User: The target is a histone acetyltransferase Rv0428c-like SH3 domain-containing protein from Propionibacteriales: MQLTPAHLGERVVVRRILPGESGPSGGPAMTDVLGVLEEWGQDTIRVRRADGLLVEIALADAVSGKPIPPPPQPHRRRRPAPE
The starting design is a 63-residue minibinder: HLSAYEKRFLRYFKKLSPKMSESQKKEAIKNIDNYKKKGGSVEDIFYMYLSVKDVLKVIKELQ

Predicted starting complex, target first:
Amino acid sequence: MQLTPAHLGERVVVRRILPGESGPSGGPAMTDVLGVLEEWGQDTIRVRRADGLLVEIALADAVSGKPIPPPPQPHRRRRPAPE
Amino acid sequence: HLSAYEKRFLRYFKKLSPKMSESQKKEAIKNIDNYKKKGGSVEDIFYMYLSVKDVLKVIKELQ
Repeated sequence: MQLTPAHLGERVVVRRILPGESGPSGGPAMTDVLGVLEEWGQDTIRVRRADGLLVEIALADAVSGKPIPPPPQPHRRRRPAPE
Repeated sequence: HLSAYEKRFLRYFKKLSPKMSESQKKEAIKNIDNYKKKGGSVEDIFYMYLSVKDVLKVIKELQ
């Protein structure tokens, strides 16, 4: 995995194993988590999604991860007006 | 629905087709909505299939 604690505060994508689930081809089910790397613990990381959800990922389940550029945001540098 | 930018990005997706299989392309298109729900953009899914450099090149061409 290319992520390190030096990437705290950066936008990242992490592909993780979903324990106890099978993927379409019969291997482990996986999903991608996209957001800001907010915490780096001893054996977990936490990624804050743009919708505000904080996702905790065990490092043992992280198949790959890397920092990615900020999204192109023509008008959404902050949260838009409340719904 | 896709924005005008997203439609243009996906049109350039055909130029990237030689680097991706038809299966990979279908998977990427199916997952676009999931990435957008997580606060990502249409190009964010391609970082899992293509190098960051290749994706950034397409983004630059669309500016």
What is the site like?

Model: Target strands supply R11, V13, V14, R15, D32, V33, L34, R49, K66 and P67, and loops add S25, I68 and P69. Every structure and binding effect here is computed, not measured.

User: The starting binder has no reliable placement, so its Y35, in helix 2, has no known partners. Does Y35R reduce its hold?

Model: Yes, the predicted hold is reduced. The placement stays uncertain, leaving no contacts to explain why.

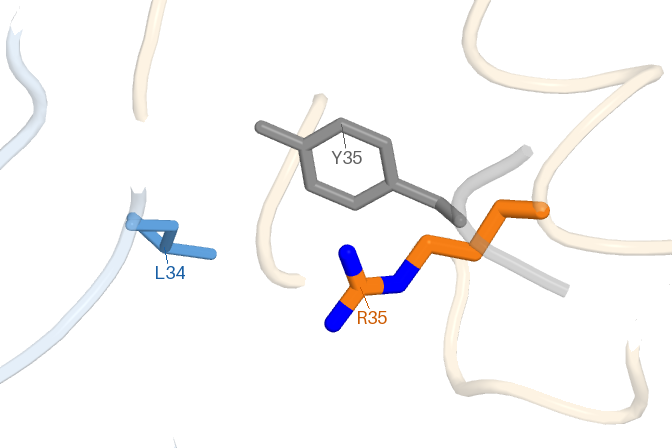
Y35R near target L34, with the old binder superimposed on the new pose, the old side chain gray, the new orange and target residues blue. Only one of the repeated predictions is pictured each time, with dashes for its possible hydrogen bonds; some don't hold up in repeat predictions, and the text doesn't count them.

User: Binder Y47, in helix 3, also lacks known partners. Tell me whether Y47L affects binding.

Model: It seems to: predicted binding weakens. Again no dependable complex emerges, and the starting design remains the incumbent.

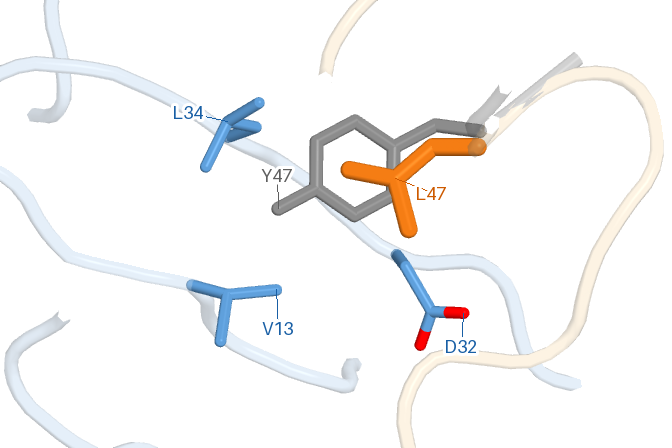
Y47L near target V13, D32 and L34, with the old binder superimposed on the new pose.

User: Binder K38 in helix 2 and G40 in the following loop have no assignable contacts either. Does K38W with G40W reduce affinity?

Model: No, predicted affinity increases greatly, making this the incumbent. The binder now docks, with W40 against target D32 and L34, and W38 grazing target T31, D32 and R49. Added buried surface probably helps, though the changes aren't separated.

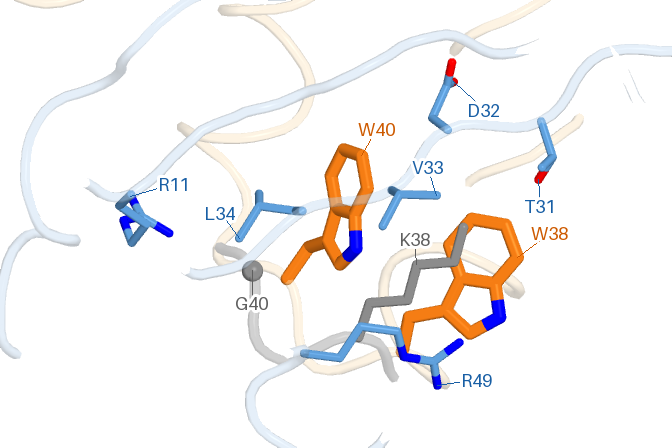
K38W and G40W with target R11, T31, D32, V33, L34 and R49.

User: Binder K30 in helix 2 brushes target P24, while D44 in helix 3 salt-bridges target R11 and contacts L34. Would I regret ordering K30E with D44N?

Model: Probably; predicted binding gets far worse, and the docking becomes uncertain. Neutralizing the partner of target R11 is a plausible cause, but K30E may contribute.

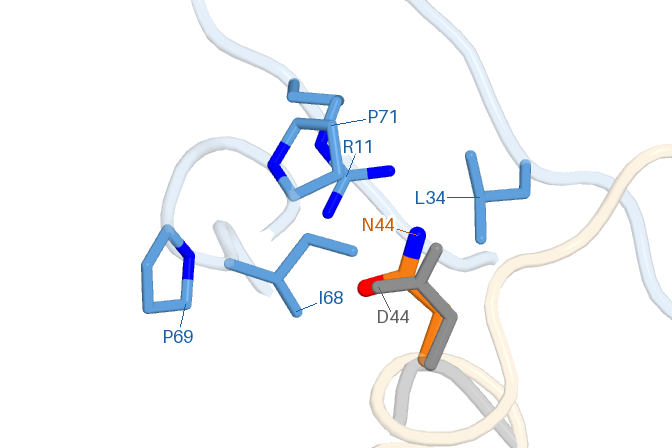
D44N, overlaid on the earlier pose, with target R11, L34, I68, P69 and P71.

User: Binder M48, in helix 3, rests against target D32. What happens to binding with M48Y?

Model: It is predicted to get much weaker, with no reliable placement. A rigid ring may not fit where flexible methionine does.

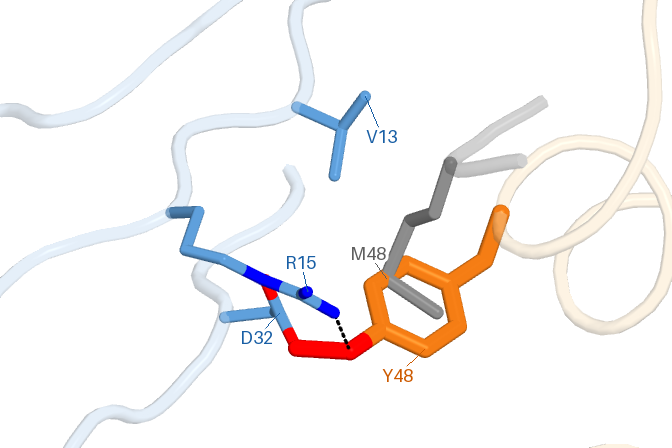
M48Y with target V13, R15 and D32.

User: Binder loop residue L50 makes a backbone hydrogen bond to target K66. Does the L50F variant bind less or more avidly than the incumbent?

Model: Far less avidly, by prediction. That bond survives, but binder E27 loses its salt bridge to target R15, so the ring may shift how the helices sit.

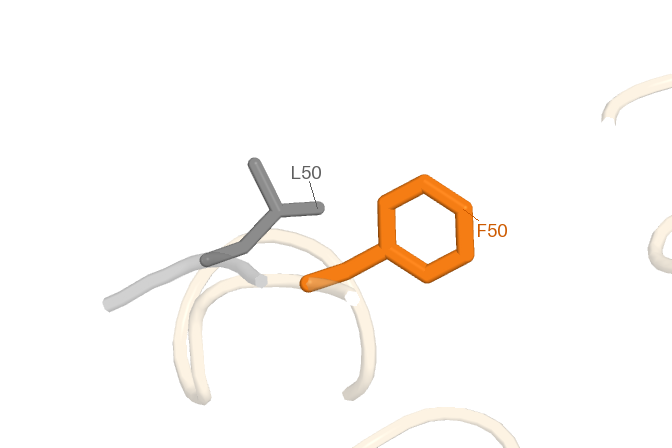
L50F, with no target residue close enough to draw.

User: Does L50I, at that same link to target K66, loosen the hold?

Model: Yes, the modelled hold is greatly reduced, and the binder has no clear seat. Isoleucine is leucine's size but branches nearer the backbone, suggesting that shape matters in this loop.

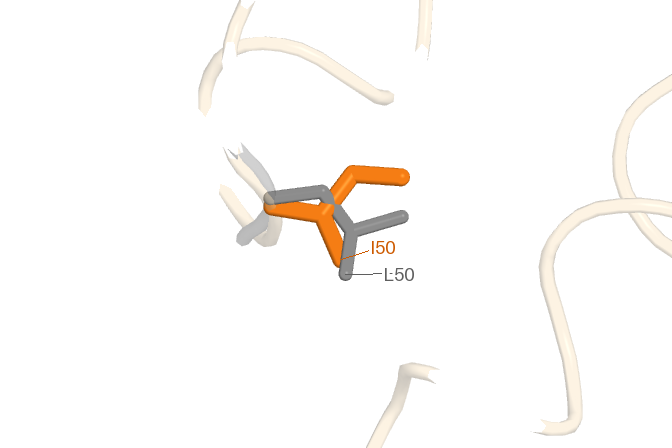
L50I, overlaid on the earlier pose, with no target residue in drawing range.

User: Binder W38 grazes target T31, D32 and R49, and V52 in helix 4 meets target P69. Tell me whether W38T with V52F affects binding.

Model: It seems to: predicted binding weakens sharply, leaving no trustworthy complex. Phenylalanine might crowd the proline, or threonine might strain helix 2.

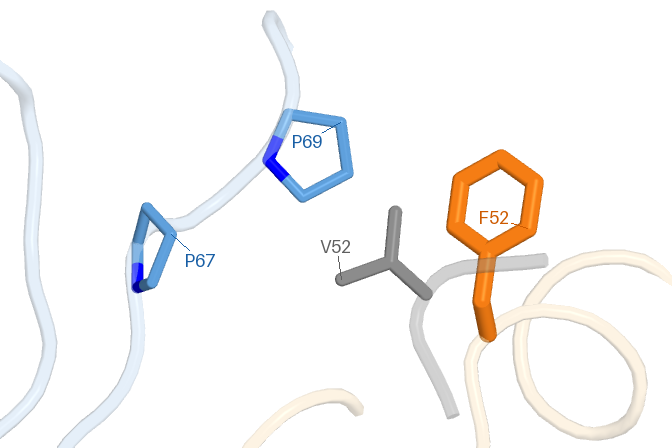
V52F with target P67 and P69.

User: Binder I32, in helix 2, makes no lasting target contact. Does I32L reduce affinity?

Model: No, computed affinity rises greatly, and this variant becomes the incumbent. Binder L32 makes no lasting contact either, but W38 now settles against target D32. Leucine's greater liking for helices may help; direct contacts don't explain the gain.

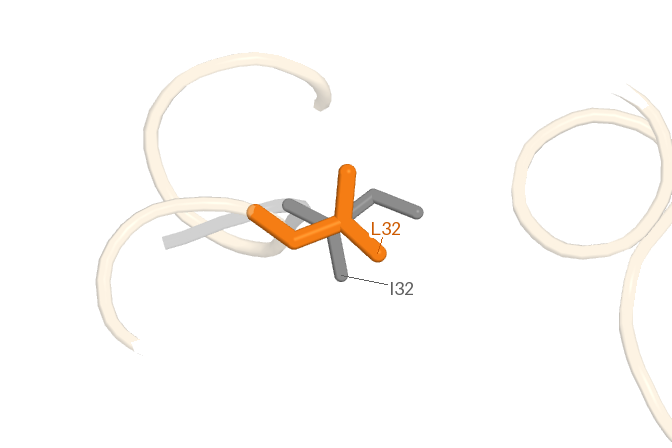
I32L, with no target residue near enough to show.

User: Binder K36 in helix 2 has no steady target partner, and W38 leans on target D32. Is K36R with W38D something I'd regret ordering?

Model: No, predicted binding improves, and both changes carry forward. Binder R36 stays unengaged, while D38 lies against target R49 and forms a salt bridge. That pairing plausibly helps, though this variant doesn't isolate it.

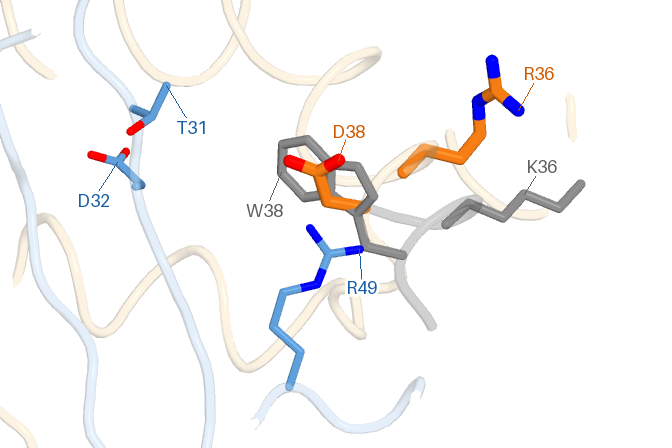
W38D and K36R with target T31, D32 and R49.

User: Binder Y35 lies against target D32 and hydrogen-bonds to it, and L50 has its backbone bond to target K66. What happens if we go with Y35Q and L50D?

Model: Predicted binding gets much weaker, and the placement turns uncertain. Losing the ring may hurt, but earlier changes at binder position 50 suggest L50D could suffice.

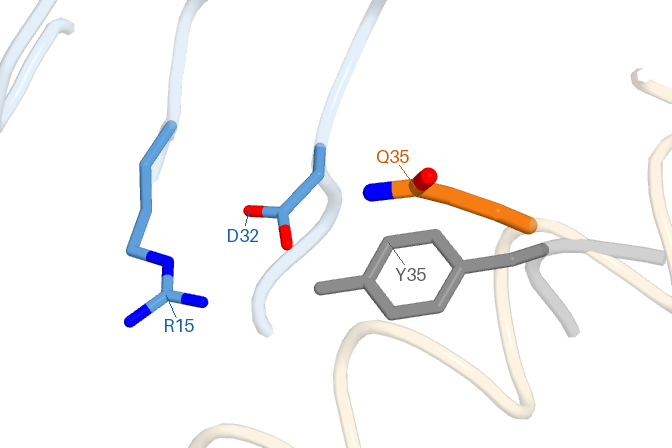
Y35Q, overlaid on the earlier pose, with target R15 and D32.

User: Binder K30 now skims target S25, while Y35 engages target D32. Does the K30R, Y35D variant bind less or more avidly than the incumbent?

Model: Much less avidly in the predictions, with no dependable docking. Aspartate removes the ring and could repel target D32, although K30R's share is unknown.

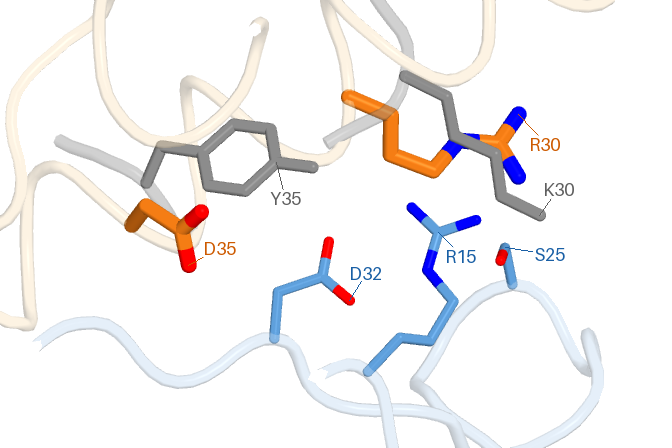
Y35D and K30R, overlaid on the earlier pose, with target R15, S25 and D32.

User: Binder D38 pairs with target R49. Does D38L reduce the hold?

Model: Yes, the predicted hold is reduced. Leucine only brushes target D32 and R49. As a lone change, this suggests the salt bridge is worth more here than a hydrophobic side chain.

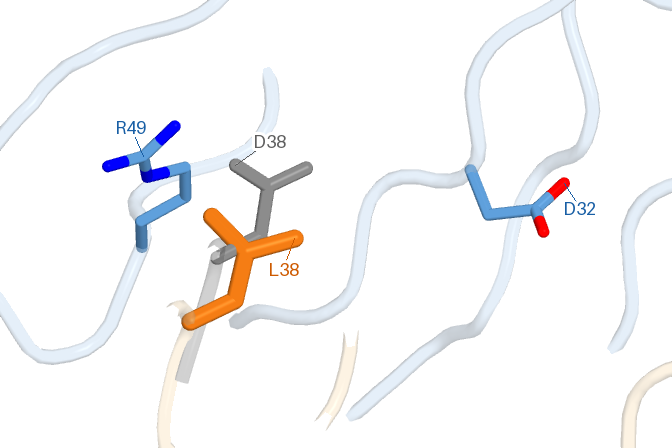
D38L with target D32 and R49.

User: Binder W40 covers target V13, D32, V33 and L34, while I45 in helix 3 has no persistent target contact. Tell me whether W40E with I45V affects binding.

Model: It seems to: modelled binding weakens greatly. Binder E40 salt-bridges target R11 and touches L34, and V45 stays unengaged. Binder Y35 gains contact with target L34, while M48 leaves target D32. A charge pair apparently can't replace the broad ring, though I45V may also cost something.

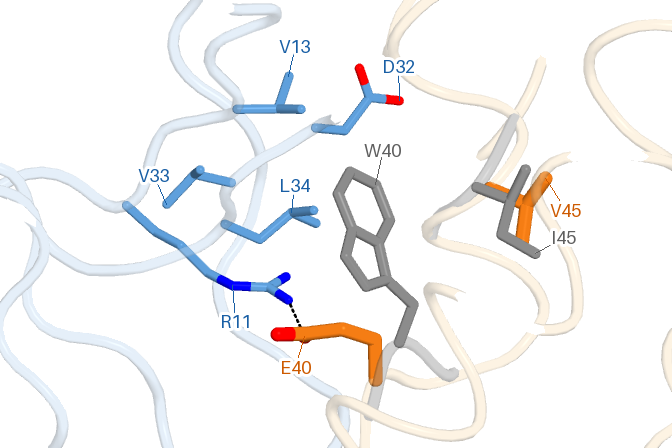
W40E and I45V with target R11, V13, D32, V33 and L34.

User: Binder D44 pairs with target R11 and touches L34, and L56 in helix 4 rests on target P69. Does D44R with L56F reduce affinity?

Model: Yes, predicted affinity falls steeply, and no convincing placement remains. Arginine would likely repel target R11, and phenylalanine may crowd P69; either could be responsible.

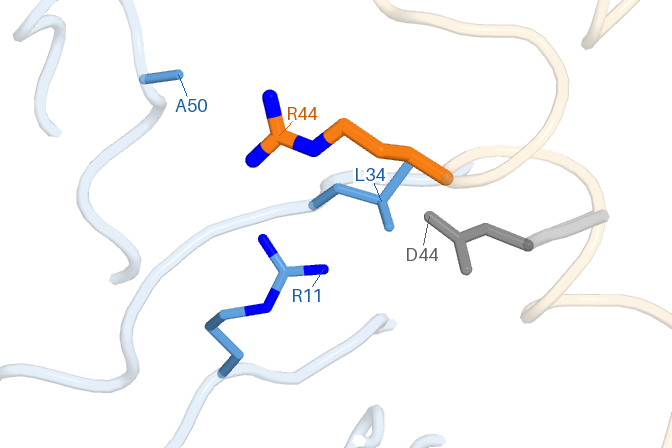
D44R with target R11, L34 and A50.

User: Given binder W40's spread over target V13, D32, V33 and L34, would I regret ordering W40V?

Model: Probably; computed binding gets far worse. Valine makes no stable target contact. Binder Y35 loses target D32, and M48 slides from target V13 to L34. Binder E27 and D38 end up near like charges, target D32 and D51 respectively. The tryptophan appears to keep the wider interface aligned.

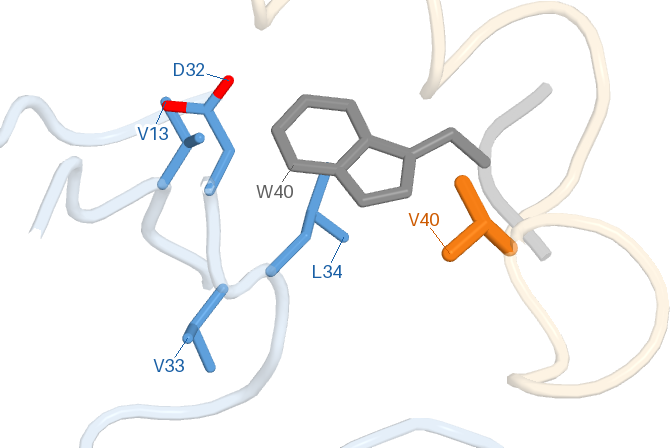
W40V with target V13, D32, V33 and L34.

User: Binder E27 in helix 2 salt-bridges target R15. Binder Y47 makes a backbone hydrogen bond to target K66 and lies on I68 and P69. What happens with E27M and Y47E?

Model: Binding is predicted to get much weaker, with no reliable complex. Removing a charge pair and an aromatic contact together probably explains it, in unknown proportions.

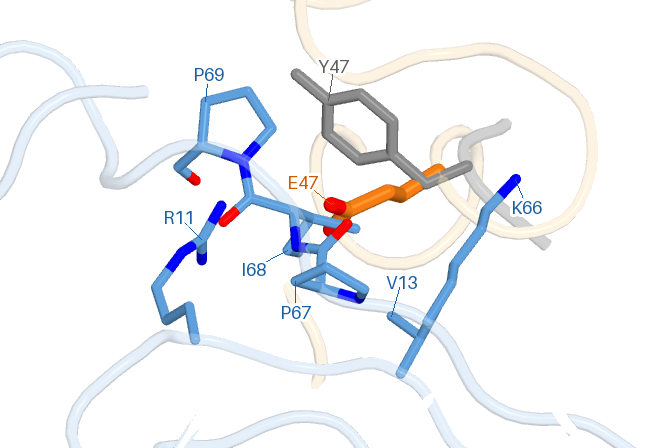
Y47E, overlaid on the earlier pose, with target R11, V13, K66, P67, I68 and P69.

User: Binder D38 pairs with target R49, and W40 spans target V13 and D32 through L34. Does the D38Q, W40F variant bind less or more avidly than the incumbent?

Model: Far less avidly, as modelled. Binder Q38 hydrogen-bonds to target D32's backbone, and F40 reaches only target D32 and L34. The missing salt bridge and smaller ring may both matter.

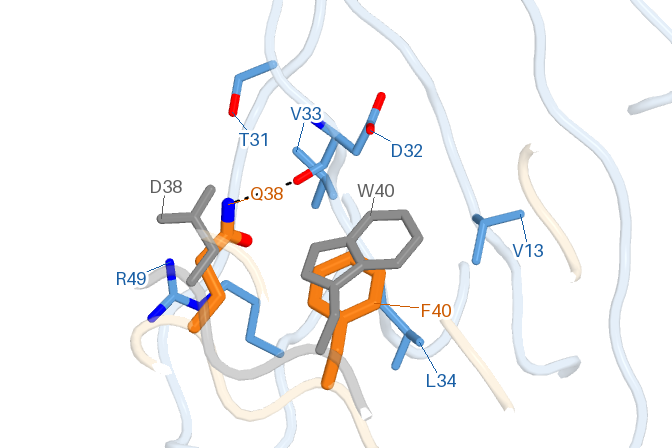
W40F and D38Q with target V13, T31, D32, V33, L34 and R49.

User: Which design is best overall?

Model: The one carrying I32L, K36R, K38D and G40W relative to the start. It is predicted to bind far better, with a confidently modelled interface.
Its sequence is: HLSAYEKRFLRYFKKLSPKMSESQKKEAIKNLDNYRKDGWSVEDIFYMYLSVKDVLKVIKELQ

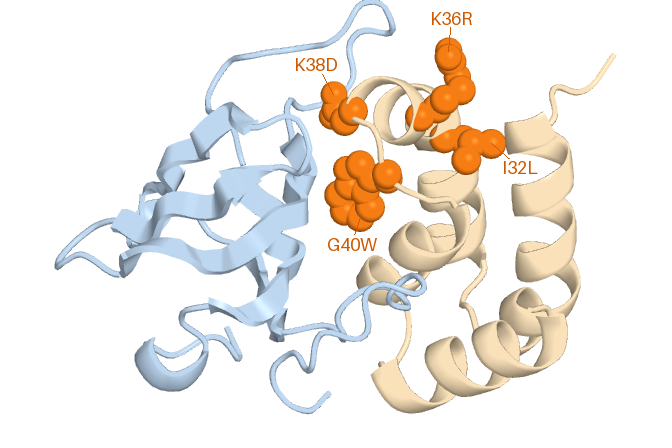
The whole final complex, with the target pale blue, the binder pale orange and side chains differing from the start as orange spheres.

User: What does this target want from a binder?

Model: The predictions favor hydrophobic packing bordered by acids that meet the target's arginines. Binder position 40 wants tryptophan over target V13, D32, V33 and L34, with flexible M48 against target V13, R15 and D32. Binder E27, D38 and D44 pair with target R15, R49 and R11 respectively, while binder Y35 and Y49 hydrogen-bond to target D32 and R15.

Binder Y47 and L50 make backbone hydrogen bonds to target K66, and binder Y47, V52 and L56 gather around target P69. Leucine is favored at binder positions 32 and 50, probably for the binder's own shape.

The predictions argue against shrinking binder W40, putting tyrosine at 48, replacing L50 or removing those acids, though the evidence for E27 and D44 comes only from paired changes.